The target is a glyoxalase from an Actinomycetes bacterium, possibly a single domain of it. The site spans strands, neighbouring loops and a few helix residues.

Target sequence: MRLHHVNIAVHPDLLEAEMGFLAGCLGLSRLDPGPELAERARWYEFPDGSQVHLSRTTDPISTRPGHIALDVGDALDEIDQRLVAAGLSPQRQQGREPAVSLVSDPAGHLWELRAPD

Starting 68-residue minibinder: QSQIEKFYIIKDILYKYVVKNPKDAILAAQVMDKLLVEGVSDEFFEKVLEIAEKNPEKLKEFLKKYLQ

This is the structural model for those sequences.
């Protein structure tokens, strides 16, 4: 059993900002969904082949109390620097082993970015 | 109201009244991350509620001061 994908709901006006978070900050590759889905599908892939799909909603975004956690290997400092360059405020957790940063994305979802156990 | 309840009530208010474009989303994300570290004071919570009720258009300016 392995994770196929997660779906993240995003307000349509924030879609491009969230795409920039996934591709520009986290470094995910955008997947080609094929010609039938190309207009609407916004899919991204992790190195292990699991995916993030962005769906659109005008409903209020409230994600109580869940978050996504990523093992980012040795890239935590580099990813934090890209997040800061994008105007975000990753919070490196003091005293945590392994190293962890928490950050809110533009769509209102909380992420945990961590070094390997 | 608990710290967790205040935190998510503020998030709902920000995304309802403040976040209309990518720059406002960055501001809201910064505010939420600062609140995650510092906690939500009763003064801050009550002020956000007051502004959201009476003058929601002024909420963005208040939040920018909070981040300074």
């Amino acid at each position: 059993m392995r994770l196929h994908h997660v779906n993240i709901a995003v307000h349509p006006d924030l879609l491009e900002a969230e795409m920039g978070f996934l591709a520009g900050c986290l470094g995910l590759s955008r997947l080609d969904p094929g010609p039938e889905l190309a207009e609407r599908a916004r899919w991204y892939e992790f190195p292990d082949g699991s995916q993030v799909h962005l769906s659109r909603t005008t409903d209020p975004i409230s994600t109580r109390p869940g978050h996504i956690a990523l093992d980012v290997g040795d890239a935590l400092d580099e990813i934090d620097q890209r997040l800061v360059a994008a105007g975000l405020s990753p919070q490196r957790q003091q005293g945590r082993e392994p190293a962890v940063s928490l950050v809110s994305d533009p769509a209102g979802h909380l992420w945990e970015l961590r070094a390997p156990d | 109201q608990s710290q967790i309840e205040k935190f998510y009530i503020i998030k709902d208010i920000l995304y309802k009244y403040v976040v209309k474009n990518p720059k406002d989303a960055i501001l809201a994300a910064q505010v939420m991350d600062k609140l995650l570290v510092e906690g939500v004071s009763d003064e801050f919570f009550e002020k956000v509620l007051e502004i959201a009720e009476k003058n929601p258009e002024k909420l963005k300016e208040f939040l920018k001061k909070y981040l300074q």

Nothing here is measured: structures and effects on binding alike are computed predictions. Each variant is made from, and compared with, the best design so far, called the incumbent.

## P22R and M32F

Binder loop residue P22 touches target A17, while M32 in helix 2 grazes target S104. Do P22R and M32F together enhance binding? No, predicted binding falls sharply. With no reliable placement of the binder, neither replacement can be singled out.

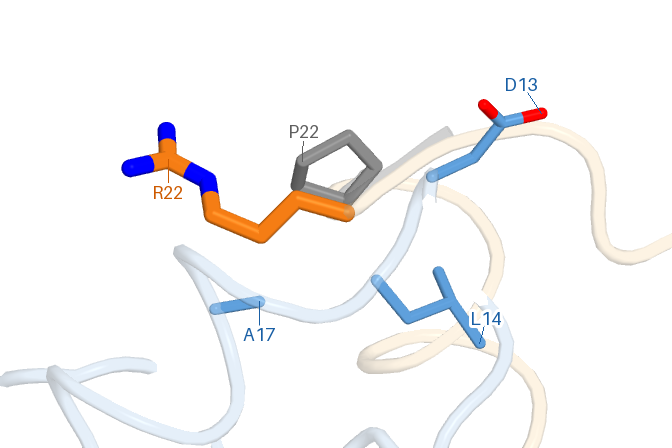
P22R overlaid on the earlier pose, with the old side chain gray, the new one orange and target D13, L14 and A17 blue. Dashes in these pictures mark polar contacts in a single prediction; the text follows the consensus of the predictions, so the two can differ.

## A25F

Binder A25, in helix 2, rests against target L14 and P106. What is the predicted effect of A25F? Neutral, so alanine stays. The ring adds target A17 to those contacts, but binder Y15 loses its hydrogen bonds, perhaps cancelling the gain.

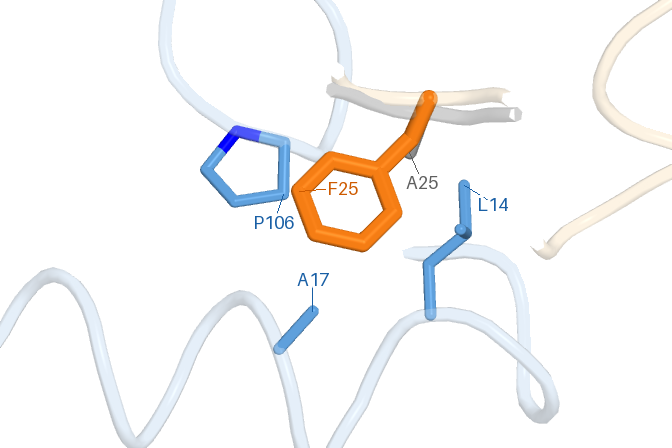
A25F beside target L14, A17 and P106.

## A29G

Binder A29, in helix 2, meets target strand residue S104. Could A29G tighten the hold? No, a far looser hold is predicted, with no dependable pose. Glycine probably sacrifices both packing and helix stability.

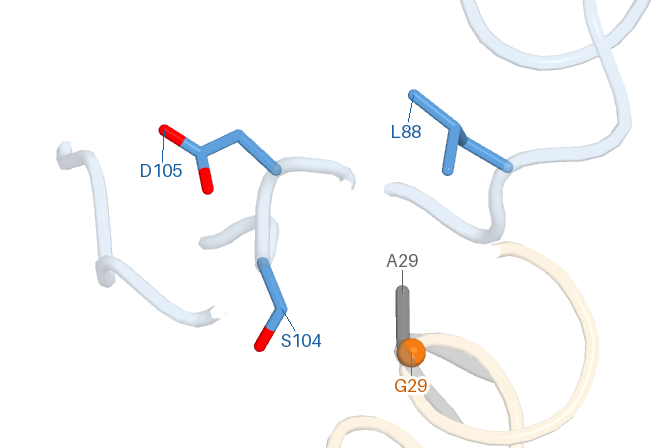
A29G overlaid on the earlier pose, near target L88, S104 and D105.

## A25P

Which way does A25P, replacing the alanine against target L14 and P106, shift affinity? Steeply downward, by prediction, and the binder's position becomes uncertain. Since phenylalanine fits, proline's disruption of the helix is a likelier cause than size.

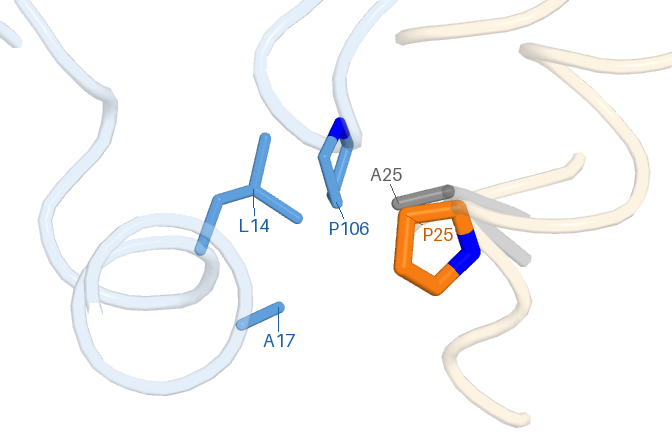
A25P beside target L14, A17 and P106.

## A29D

Is A29D, at the alanine touching target S104, likely to make the binder stickier? No, it is predicted to be far less sticky, without a convincing complex. Burying a charge may be costly; together with the glycine result, this suggests a snug, methyl-sized space.

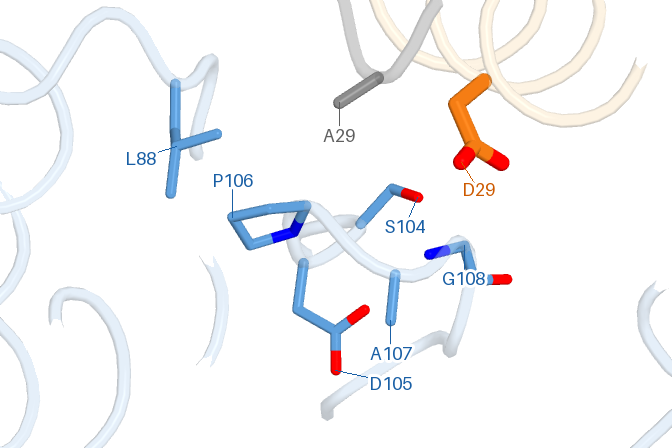
A29D near target L88 and S104 through G108.

## L36R

Binder L36, in helix 2, contacts target L102. How would a binder carrying L36R fare? Better than the incumbent, by prediction, so R36 is carried forward. Arginine hydrogen-bonds to target S104 and lies against L110, apparently combining a useful polar tip with a stem long enough to pack.

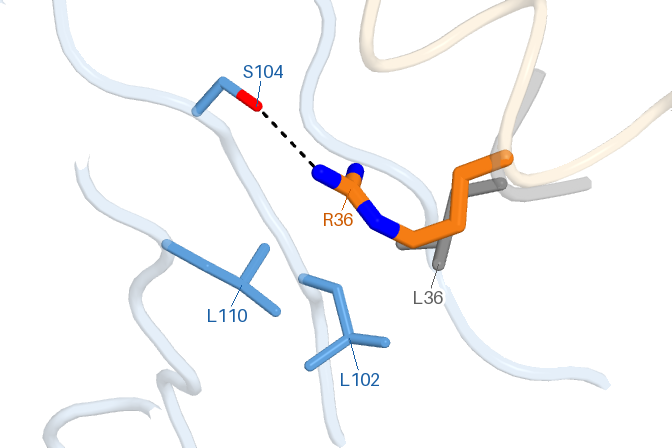
L36R beside target L102, S104 and L110.

## Y8K and D33N

Binder Y8, in helix 1, touches target T63 and P65. Binder D33, in helix 2, touches target V103 and hydrogen-bonds to the backbone and side chain of S104. Does Y8K with D33N enhance binding? No, predicted binding drops greatly, leaving the pose unresolved. Losing the ring, the negative charge or both could be responsible.

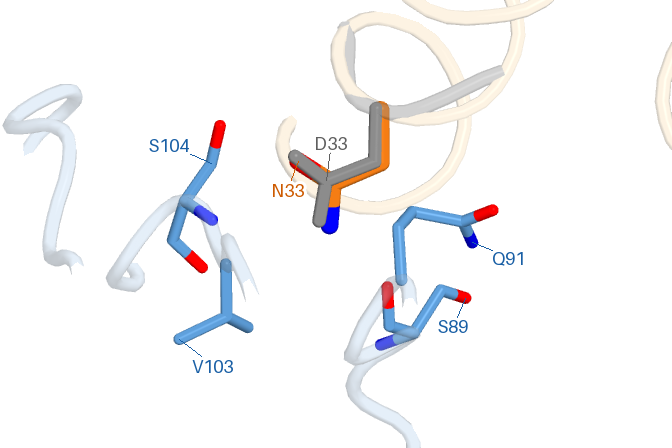
D33N overlaid on the earlier pose, near target S89, Q91, V103 and S104.

## Y15H

Binder Y15, in helix 1, contacts target L14, A107 and G108 and hydrogen-bonds to the P106 backbone. What is the expected effect of Y15H? Negative. Histidine touches only target I61, suggesting that the smaller ring cannot span this patch.

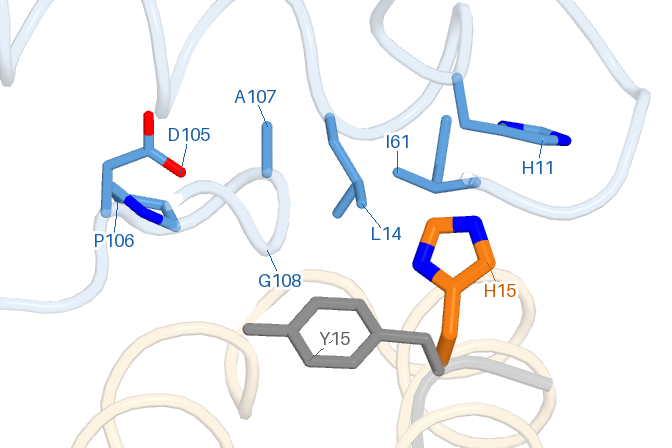
Y15H among target L14, I61, P106, A107 and G108.

## D12Q and M32W

In the incumbent, D12 of helix 1 only brushes target S62, as M32 does target S104. Could D12Q with M32W give a tighter hold? Yes, a tighter hold is predicted, and both are kept. Glutamine hydrogen-bonds to the backbone of target I61, while tryptophan covers target S104 and G108. Together they seem to outweigh binder Y15's lost contacts with target P106 through G108.

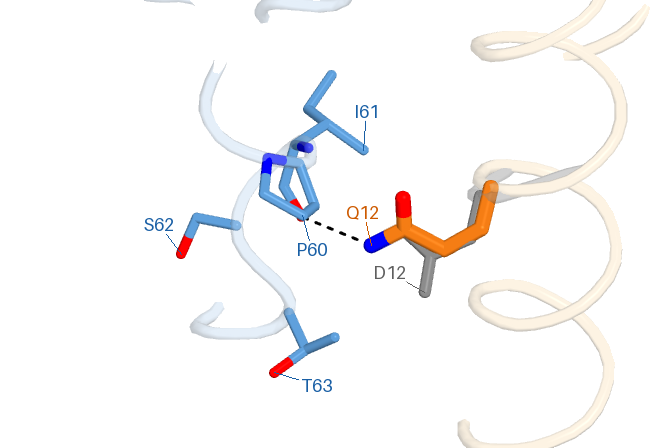
D12Q beside target P60 through T63.

## D33E

Binder D33 still touches target V103 and bonds to S104. In which direction does D33E move affinity? Far downward, the model predicts. Glutamate keeps the hydrogen bonds but leans toward target S89 and Q91, and binder A29 loses contact with target S104. The extra length may prop the helix away from the strand.

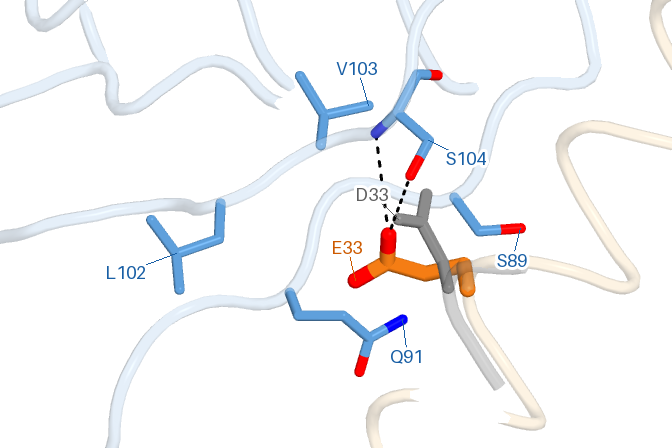
D33E near target S89, Q91, V103 and S104.

## A25V and W32K

Binder A25 now touches target P106, and W32 covers target S104 and G108. Is A25V with W32K likely to be stickier? No, far weaker sticking is expected, and no credible arrangement emerges. Valine suits helices poorly and lysine lacks a broad ring, but their effects cannot be separated.

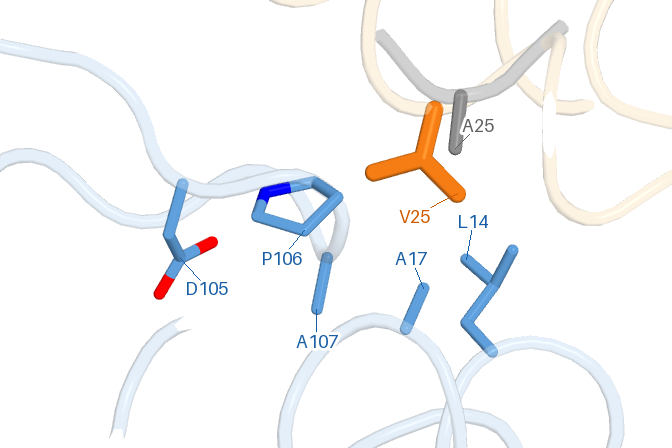
A25V overlaid on the earlier pose, near target L14, A17 and P106.

## Q12W

Binder Q12 bonds to the backbone of target I61. How would Q12W fare against the incumbent? Far worse in the model, which cannot place it reliably. The rigid, bulky ring probably cannot reproduce glutamine's bond.

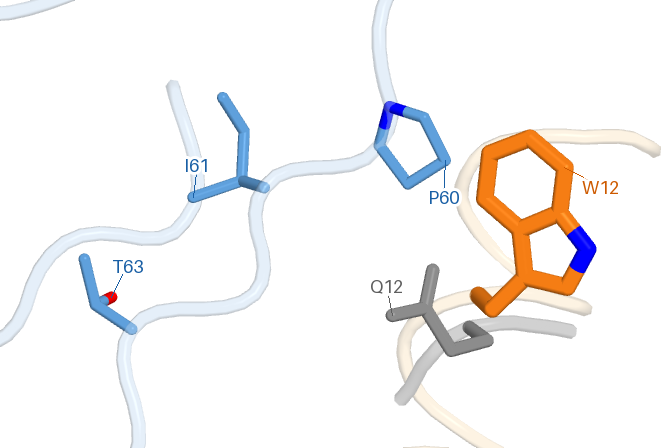
Q12W beside target P60, I61 and T63.

## Q30T

Binder Q30, in helix 2, hydrogen-bonds to the backbone of target loop residue G87. Does Q30T enhance binding? No, computed binding is much reduced and the docking is doubtful. Threonine may be too short to reach the loop.

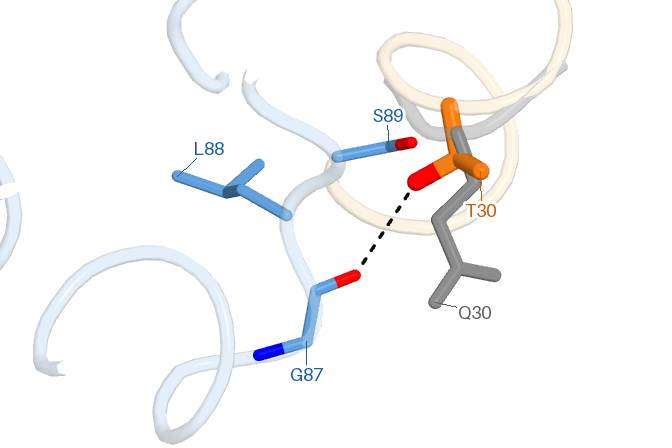
Q30T beside target G87, L88 and S89.

## Y15F and Q30H

Binder Y15 now lies against target L14 and I61, while Q30 bonds to target G87. What is the predicted effect of Y15F with Q30H? Strongly negative, with no settled binding geometry. The missing hydroxyl, the lost glutamine or both may matter.

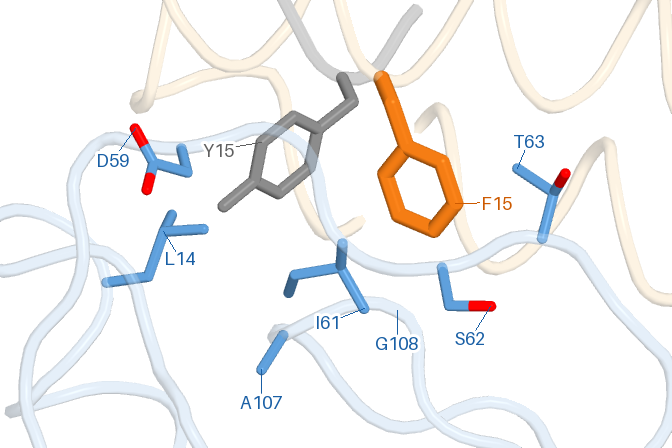
Y15F among target L14, I61, A107 and G108.

## Q30R

Could Q30R, replacing the glutamine bonded to target G87, tighten the hold? Yes, the modelled hold is tighter, and R30 joins the incumbent. The hydrogen bond disappears, but arginine lies along target G87 and L88, and binder Y8 gains contact with target R64. A long side chain with a polar end seems to suit this loop.

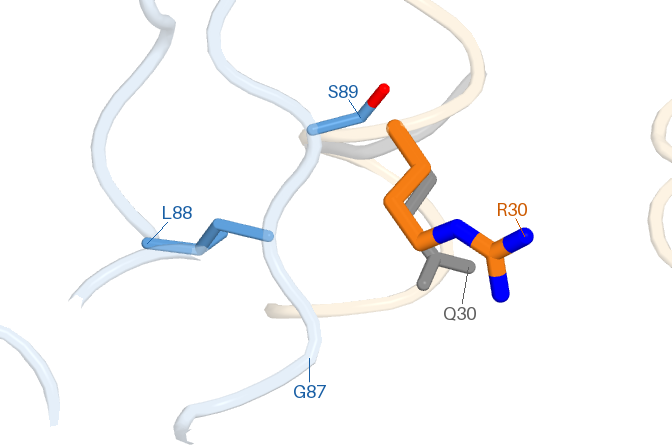
Q30R beside target G87, L88 and S89.

## Q12W alongside R30

With R30 in place, binder Q12 still bonds to target I61. Which way does Q12W shift affinity now? Again, predicted affinity plunges. Tryptophan touches target P60 without the backbone bond, and binder Y15 and V18 lose target L14, suggesting that its bulk displaces helix 1.

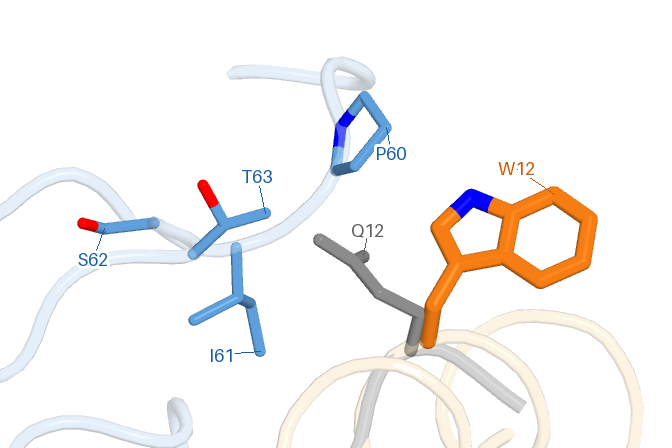
Q12W beside target P60 through T63.

## R30M

Binder R30 rests along target G87 and L88. Is R30M likely to make the binder stickier? No, it is modelled as far less sticky, with no trustworthy fit. Methionine is also long and flexible, so a polar end probably matters here.

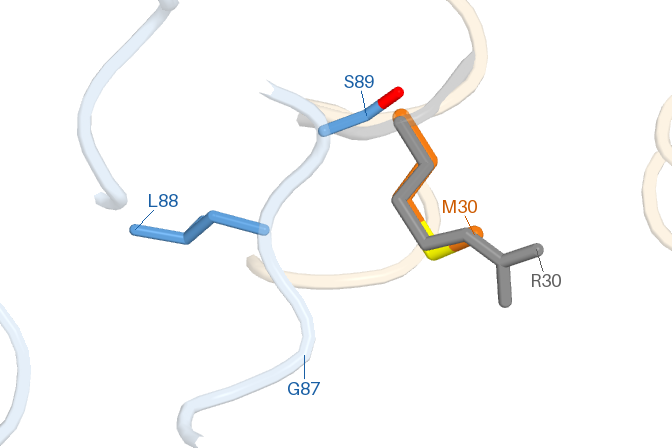
R30M beside target G87, L88 and S89.

## W32N

Binder W32 covers target S104 and G108. Were the binder to carry W32N, how would it fare? Worse than the incumbent, by prediction. Asparagine hydrogen-bonds to target S104, while binder Y15 trades target L14 for A107 and G108. The new bond apparently cannot repay the loss of tryptophan's broad surface.

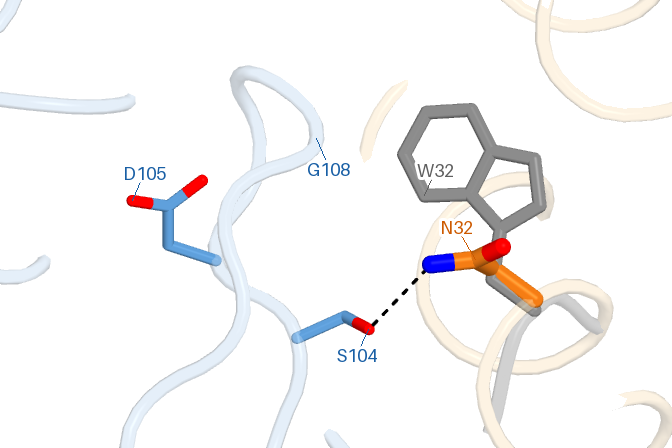
W32N beside target S104, D105 and G108.

## What the target wants

The best design carries D12Q, Q30R, M32W and L36R. It is predicted to bind far better than the start, with a confidently modelled interface.

Final sequence: QSQIEKFYIIKQILYKYVVKNPKDAILAARVWDKLRVEGVSDEFFEKVLEIAEKNPEKLKEFLKKYLQ

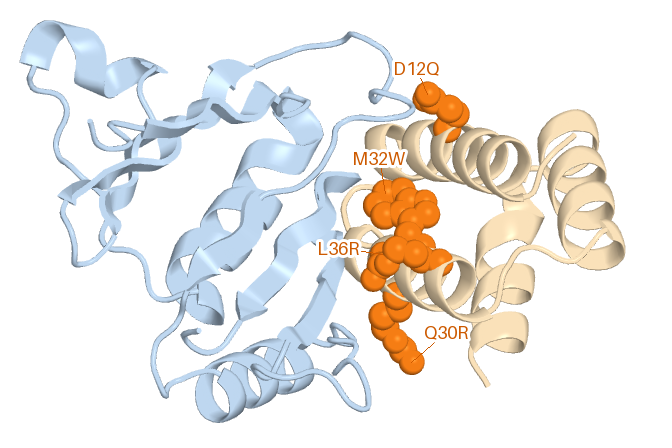
The final complex, with the target pale blue, the binder pale orange and the changed side chains as orange spheres.

The predictions favor a helix 2 gathered around target S104: small alanine at binder position 29, broad tryptophan at 32, short hydrogen-bonding aspartate at 33 and arginine at 36. Against target G87 and L88, position 30 does best with a long, polar-tipped side chain, arginine above glutamine.

In helix 1, they favor glutamine at 12, reaching the backbone of target I61, and tyrosine at 15, bridging target L14 and I61. Binder Y8 meets target T63 and R64, though its contribution is never isolated.

They argue against proline at binder position 25, glycine or aspartate at 29, threonine or methionine at 30, tryptophan at 12, and smaller polar substitutes for the rings at 15 and 32. Even glutamate at 33 is disfavored: keeping the charge and hydrogen bonds appears insufficient when the side chain is too long.